Building a minibinder against an arginine-rich face of an N-acetyltransferase

The problem at this site is one of mixed chemistry. The target offers many arginines, whose positive charges call for acidic partners, but between them lie small, greasy alanines and a glycine-rich loop with little side chain to hold. A binder has to answer the charge, fill the shallow apolar patches and sit close to the loop, all with a few short helices.

The target is an N-acetyltransferase, possibly one domain of it: MTPDRGPSPVIETERLILRRPEAGDLDGFMAFMTSDRSRFAGGVLDPHAAWRAFGVELGHWELRGFGMFAVTERAAPSTCLGMVGPWYPSGWPERELGWLIWPEAEGRGIAGEAAAAARDHAFGTLGWETAVSYIHPQNARSIALAERLGARRDDAAARPPGEDARETVVYRHRRAA

The binder is a 76-residue minibinder, and the design we start from is: GEIFEKLIELAELIDYFVEADPDELFQLIHEVKLKVEKGEVTLEDVEEIENYYSSMENGNHPKIIEAIKELKELVQ

Folding the sequences together gives this model.
């Protein structure tokens, strides 16, 4: 099944351009997913698995008509600094707001700016009523980001298949009333 | 609460200003948040954050120092 082929959305913030991921983003994605920095974000992957994971990022857009965005700066829109946005592959109990931020983008306020913009896109443009973030309980950085975005822990929510509370806590984002 | 909201503010400042290896700071903040939820937070918990931050290269950002000071006041 091929999703609607309308123009790919672009989200702009004060400093960032969030765009559909492209083949040129592969090397940065693989560098992150094969590094220890990805250990709570679906890594650490060998290069074979990292390549396939990037394929899934691209394919999600084709299959769903939305997906995670490549995070770039306005000053350097060809350089991907992370992946942020809506995520809903087969088997997910709920629509997810996800984020992967490369180490070189840390300490610059990029994660918060990008994640807030992606959240607003999910609620505004995609019309979602709620979203979740599935976060490893030891991933304190991602938990802090979820809380800063206004999400709160929801222990009653279902987790992706094969995951339990030792592997995944669920943070719920809600559209403002 | 007020302590919880200050911890969120501190995490935001770390996201903005701490470029090198902030993960332990986020972990310490998370541990304090868990204690706040249980009504068990102490001054020593906040001092652990302060000591770690001051030990970091460039652990001197004035907004972070002020946020930590305010957090210590709230816990007391």

On the target, Ala140, Arg141, Ile143, Ala144, Glu147 and Arg148 are helical, while Glu106, Gly107, Arg108 and Gly109 form the loop. The binder meets them with its first two helices. In the starting model, binder Asp15 has a salt bridge with target Arg148 and its backbone hydrogen-bonds to the loop; binder Asp23 pairs with Arg141, Lys33 with Glu147 and Glu37 with Arg153. Binder Phe26 and His30 cover the alanine patch. Structures and outcomes here are all a prediction model's view of the interface; none was measured in a laboratory. Each variant is compared with the parent, meaning the best design so far.

The first variant carries the mutation D23W, on helix 2 of the binder. Predicted affinity decreases sharply, and the parent stays. Asp23 makes a salt bridge with target Arg141, whereas the model finds no placement for Trp23 that it trusts, so its contacts can't be read. A likely reason is that a large neutral ring can't replace the negative charge that faces an arginine.

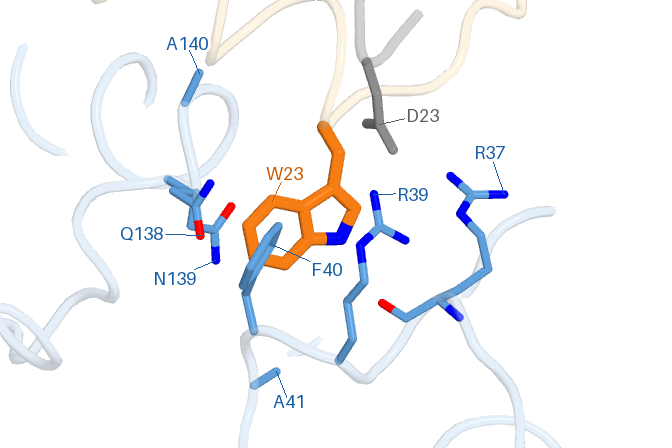
Close-up of D23W laid onto the earlier design's pose, with the old side chain gray, the new one orange and target residues blue, including Arg39, Gln138 and Ala140. Throughout, dashed lines are the polar contacts of just the one model drawn; some don't hold up in repeat predictions, and the text doesn't count them.

Next come three mutations together: Y16N and F17H on helix 1, and F26Y on helix 2. The variant comes out ahead in the prediction and becomes the parent. Tyr16 rested on target Gly109, while Asn16 only grazes the loop. His17 gains a backbone-to-backbone hydrogen bond with Gly107. Tyr26 still covers Ala140 and Arg141, as Phe26 did, though its contact with Ala144 fades. The new backbone bond may help, but the three changes can't be separated.

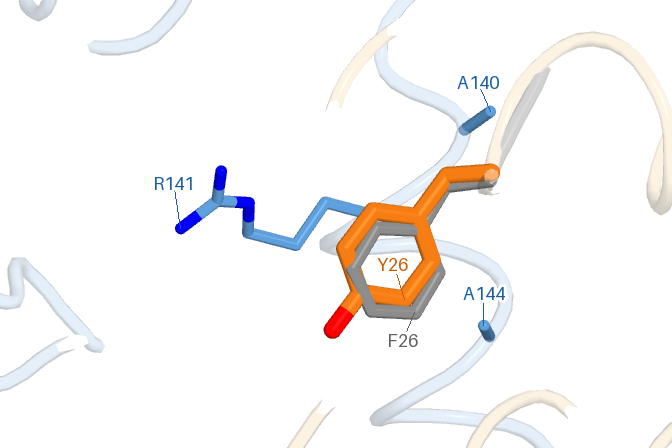
Close-up of F26Y, with target residues Ala140, Arg141 and Ala144.

A11S makes a small change on helix 1, adding one hydroxyl. Computed binding goes up, and Ser11 is carried forward. Ala11 had only a light contact with target Ala144; Ser11 has light contacts with Ala144 and Arg148. Elsewhere, binder Gln27 now rests on Ala140. A small polar group may suit the edge of an arginine better than a methyl, although contacts this slight explain little.

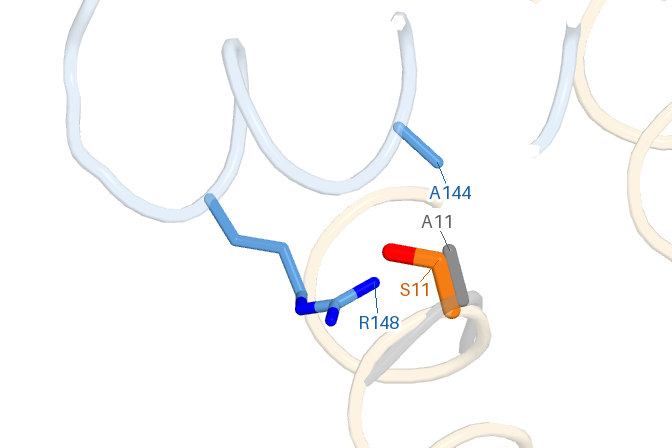
Close-up of A11S, with target residues Ala144 and Arg148.

P22S lies at the start of helix 2. This mutation is favored by the calculation, and Ser22 joins the parent. In the parent, Pro22 leaned on target Glu106; Ser22 instead hydrogen-bonds to Arg141. The salt bridge between binder Glu37 and target Arg153, which had dropped out of the parent's model, also returns. The probable gain is polarity: serine's side chain can hydrogen-bond with an arginine, and proline's can't.

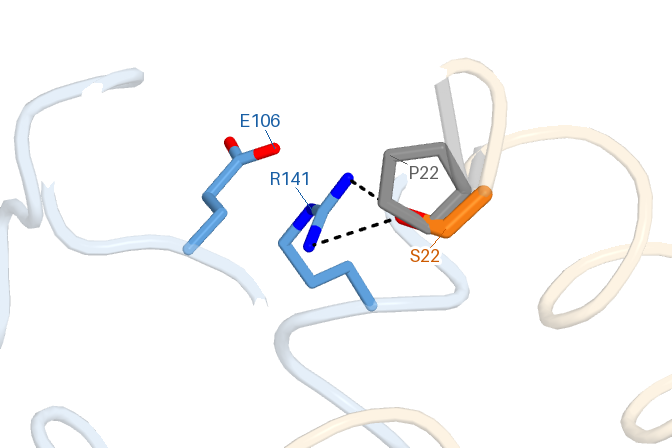
Close-up of P22S, with target residues Glu106 and Arg141.

V32S changes a helix 2 residue that has no steady contact with the target. Predicted affinity is essentially unchanged, so the parent is kept. Neither Val32 nor Ser32 reaches the target, yet binder Lys33 loses its packing on Glu147 and Glu37 loses its salt bridge with Arg153. The contacts don't explain why those losses carry no visible cost.

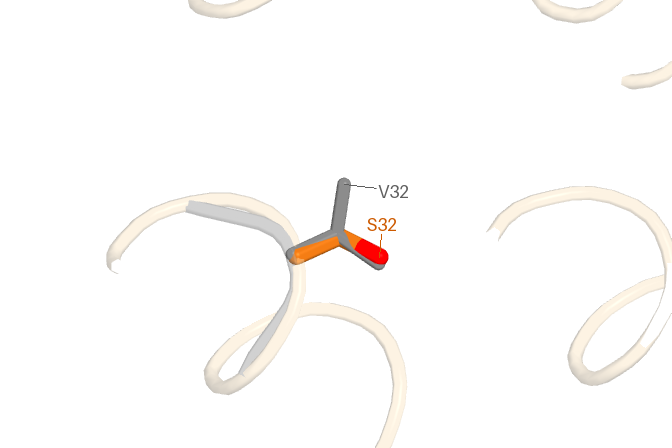
Close-up of V32S, where no target residue is close enough to be drawn.

E57K reverses a charge in a binder loop away from the interface. The calculation sees no real difference, and the parent stays. Neither Glu57 nor Lys57 has a steady contact with the target, which is probably why even a full change of charge goes unnoticed.

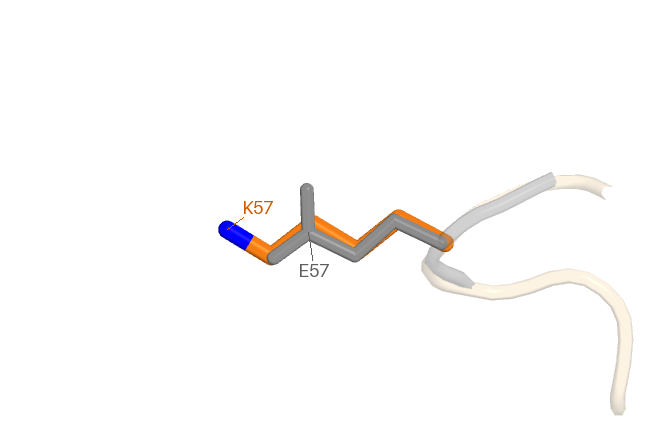
Close-up of E57K, where no target residue is close enough to be drawn.

D15H, V18S and S22E are tried together, in helix 1, the loop after it and the start of helix 2. This variant comes out behind in the prediction and is set aside. His15 keeps backbone hydrogen bonds with target Arg108 and Gly109, and its side chain still bonds to the backbone of Gly112, but Asp15's salt bridge with Arg148 is gone. Ser18 gains a backbone-to-backbone bond with Gly107. Glu22 only brushes Arg141, where Ser22 had a hydrogen bond. The lost acid at position 15 may weigh most, though no variant isolates it.

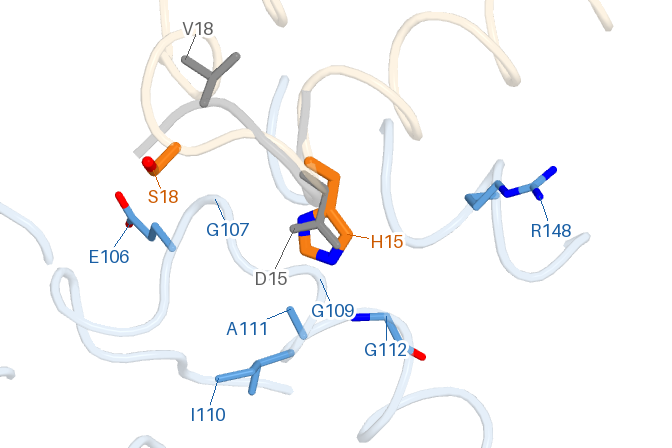
Close-up of D15H and V18S, with target residues including Gly107, Gly109, Gly112 and Arg148.

N60D adds a negative charge in a binder loop. Computed binding holds level, and the parent remains. Neither Asn60 nor Asp60 has a steady contact with the target. As at position 57, distance from the target is the likely reason that the charge makes no difference.

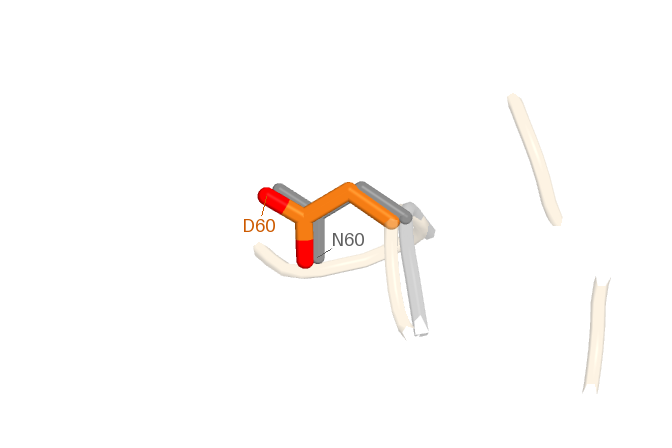
Close-up of N60D, where no target residue is close enough to be drawn.

S11F and E12D on helix 1 are combined with L34D on helix 2. The combination is expected to reduce affinity by a wide margin, and it is not kept. On paper the contacts look richer: Phe11 packs against target Ala144 and Arg148, and Asp12 adds a salt bridge with Arg148 to the packing that Glu12 had. Asp34 loses Leu34's light touch on Arg153, and binder Glu37 now sits near Glu147, a clash of like charges. That clash may contribute, but the contacts don't account for so large a drop.

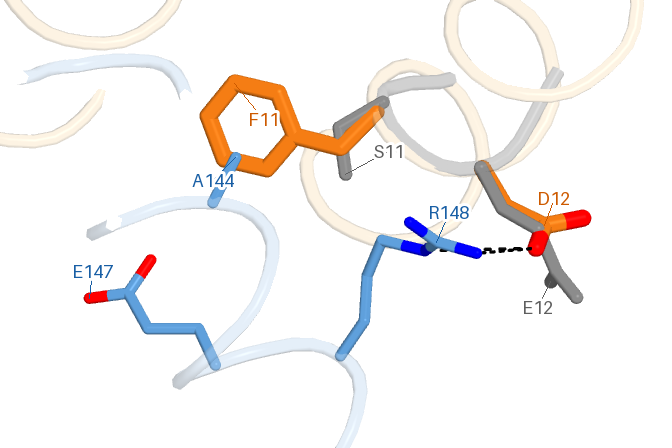
Close-up of S11F and E12D, with target residues Ala144, Glu147 and Arg148.

H30F swaps one aromatic ring for another on helix 2. Predicted affinity barely moves, and His30 stays in the parent. Both His30 and Phe30 pack against target Ala140 and Ile143. Binder Ser11 gains a hydrogen bond to Arg148, while Glu37 loses its salt bridge with Arg153. The simplest reading is that either ring can fill this apolar patch.

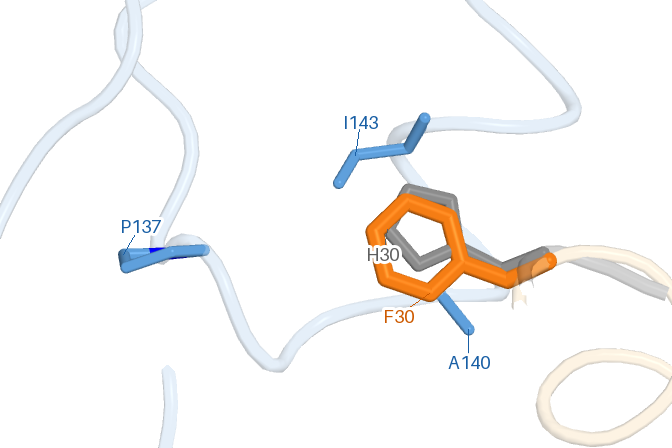
Close-up of H30F, with target residues Pro137, Ala140 and Ile143.

S11Y, I14L and D15S all fall on helix 1. The variant is strongly disfavored by the calculation, so the parent carries on. Tyr11 packs against target Ala144 and Arg148, and Leu14 grazes Gly107 just as Ile14 did. Ser15 keeps backbone bonds with Arg108 and Gly109 and a hydrogen bond to Arg148, but loses the salt bridge there and the side-chain bond to the backbone of Gly112. Losing the charge at position 15 is a plausible cause, with the larger residue at 11 as another suspect.

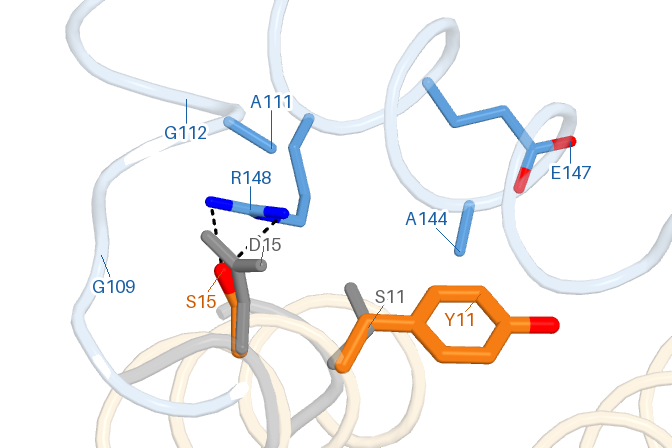
Close-up of D15S and S11Y, with target residues including Gly112, Ala144 and Arg148.

S11L on helix 1 is joined by Y26F and Q27E on helix 2. Computed binding goes down heavily, and the parent is unchanged. Leu11 packs on target Ala144 but no longer touches Arg148. Phe26 covers the same residues as Tyr26, namely Ala140, Arg141 and Ala144. Glu27 even gains a salt bridge with Arg39, while Glu37 loses the one with Arg153. These contacts don't explain the size of the fall, and the mutations can't be told apart.

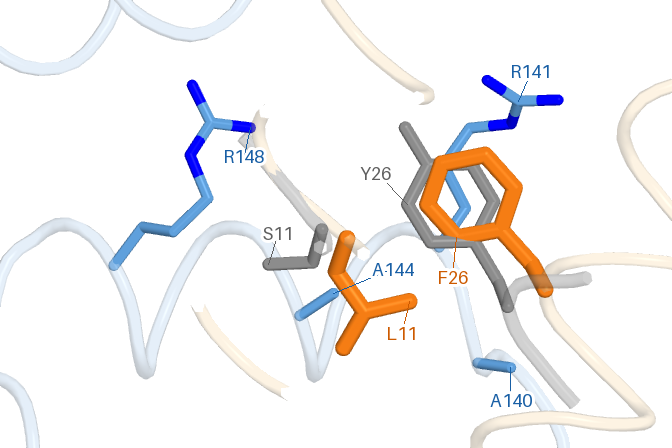
Close-up of Y26F and S11L, with target residues Ala140, Arg141, Ala144 and Arg148.

I14L and N16D on helix 1 are paired with Q27H on helix 2. Here too the expected effect is a large reduction in affinity, and the parent holds. Leu14 and His27 make only light contacts, much like the residues they replace. Asp16 forms a salt bridge with target Arg148, but binder Asp15 loses its packing on that arginine and Glu19 its packing on Gly107. One possibility is that the new acid competes with Asp15 for the same partner.

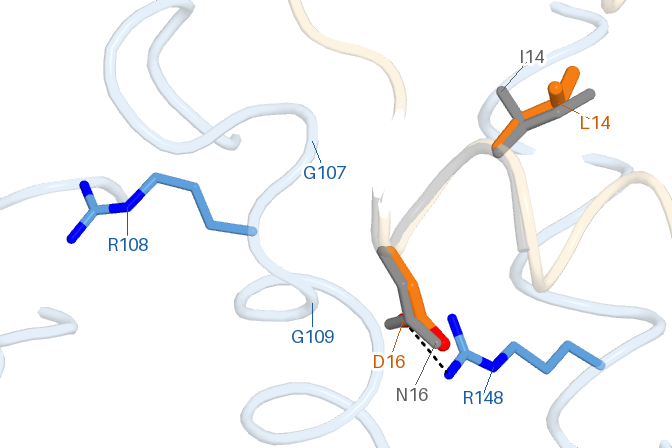
Close-up of N16D and I14L, with target residues Gly107, Arg108, Gly109 and Arg148.

H30N returns to the ring on helix 2, this time removing it. Predicted affinity decreases greatly, and His30 is retained. Where His30 packs against target Ala140 and Ile143, Asn30 only skims them. Binder Lys33 also loses its packing on Glu147, and Glu37 its salt bridge with Arg153. Set beside H30F, this suggests that the position needs a ring's bulk more than it needs polarity.

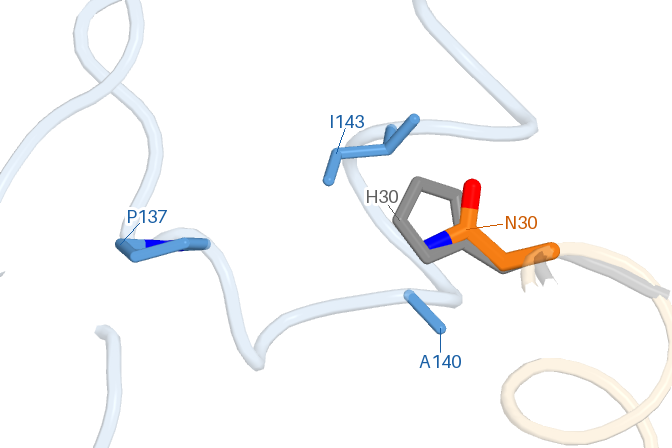
Close-up of H30N, with target residues Pro137, Ala140 and Ile143.

E19R reverses the charge in the loop that follows helix 1. The prediction rates it level with the parent, which therefore stays. Arg19 still packs on target Gly107, as Glu19 did, and also reaches Arg108, where two positive charges come close. The retained packing may offset that repulsion.

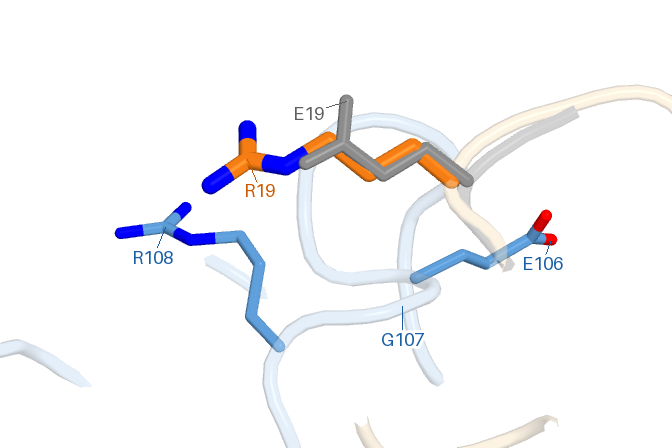
Close-up of E19R, with target residues Glu106, Gly107 and Arg108.

E12Q and D15L on helix 1 are combined with E37L on helix 2. The variant falls far behind in the prediction, and the parent stands. In the parent, Glu12 packs on target Arg148, Asp15 has its salt bridge there and Glu37 pairs with Arg153. For the variant, the model settles on no trustworthy placement, so the new contacts are unknown. Removing three negative charges from an interface full of arginines is the likely trouble.

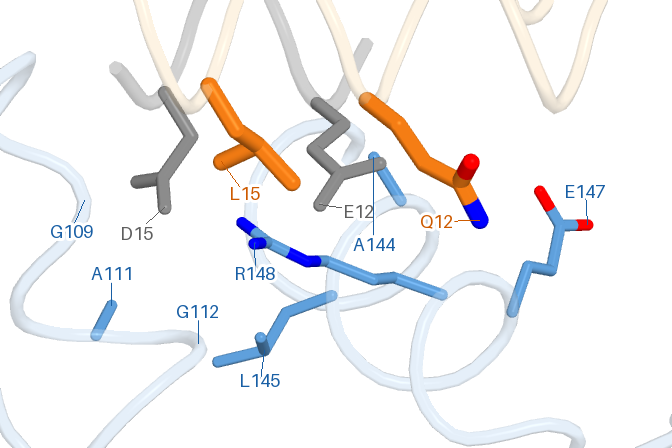
Close-up of D15L and E12Q, with target residues including Gly112, Ala144, Glu147 and Arg148.

The best design therefore carries A11S, Y16N, F17H, P22S and F26Y, and its computed binding is far ahead of the starting design's: GEIFEKLIELSELIDNHVEADSDELYQLIHEVKLKVEKGEVTLEDVEEIENYYSSMENGNHPKIIEAIKELKELVQ

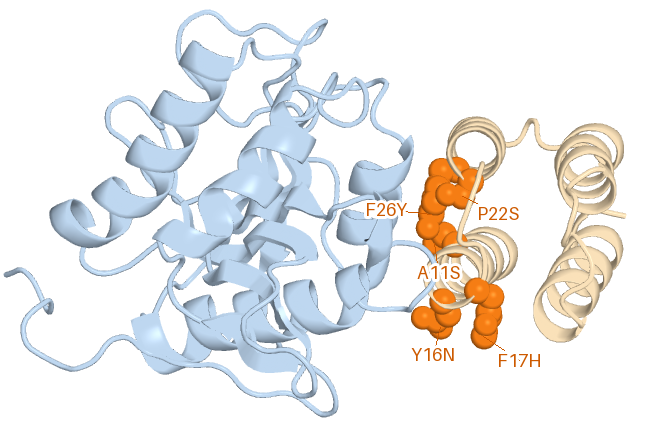
The whole final complex, with the target pale blue, the binder pale orange and the side chains that differ from the start shown as orange spheres.

What does this target want from a binder? The predictions favor acids facing its arginines. Asp23, which pairs with target Arg39 and Arg141 in the final model, has the clearest case, since replacing it alone with tryptophan costs a great deal. Asp15, opposite Arg148 and the glycine loop, is lost in three variants, all of which fall behind, though always alongside other mutations. Glu37's bridge to Arg153 looks less critical, because it disappears in two variants that hold level.

Over the alanine patch, position 30 calls for an aromatic ring: histidine and phenylalanine score alike, and asparagine fails. Position 26 also carries an aromatic residue throughout, but the choice between tyrosine and phenylalanine was never tested alone. At position 22, serine is preferred to proline, while glutamate appears only in a mixed variant that loses ground. At position 11, serine improves on alanine, and the larger phenylalanine, tyrosine and leucine appear only in combinations that do badly, so keeping it small is sensible but unproven.

The things to avoid are neutral replacements for the key acids, the loss of the ring at position 30 and, more tentatively, an extra acid at position 16 beside Asp15. A new salt bridge or more packing is no guarantee, as several losing variants gained one or the other. Mutations at positions 32, 57 and 60, which don't touch the target, leave the prediction about where it was, so effort is better spent at the interface.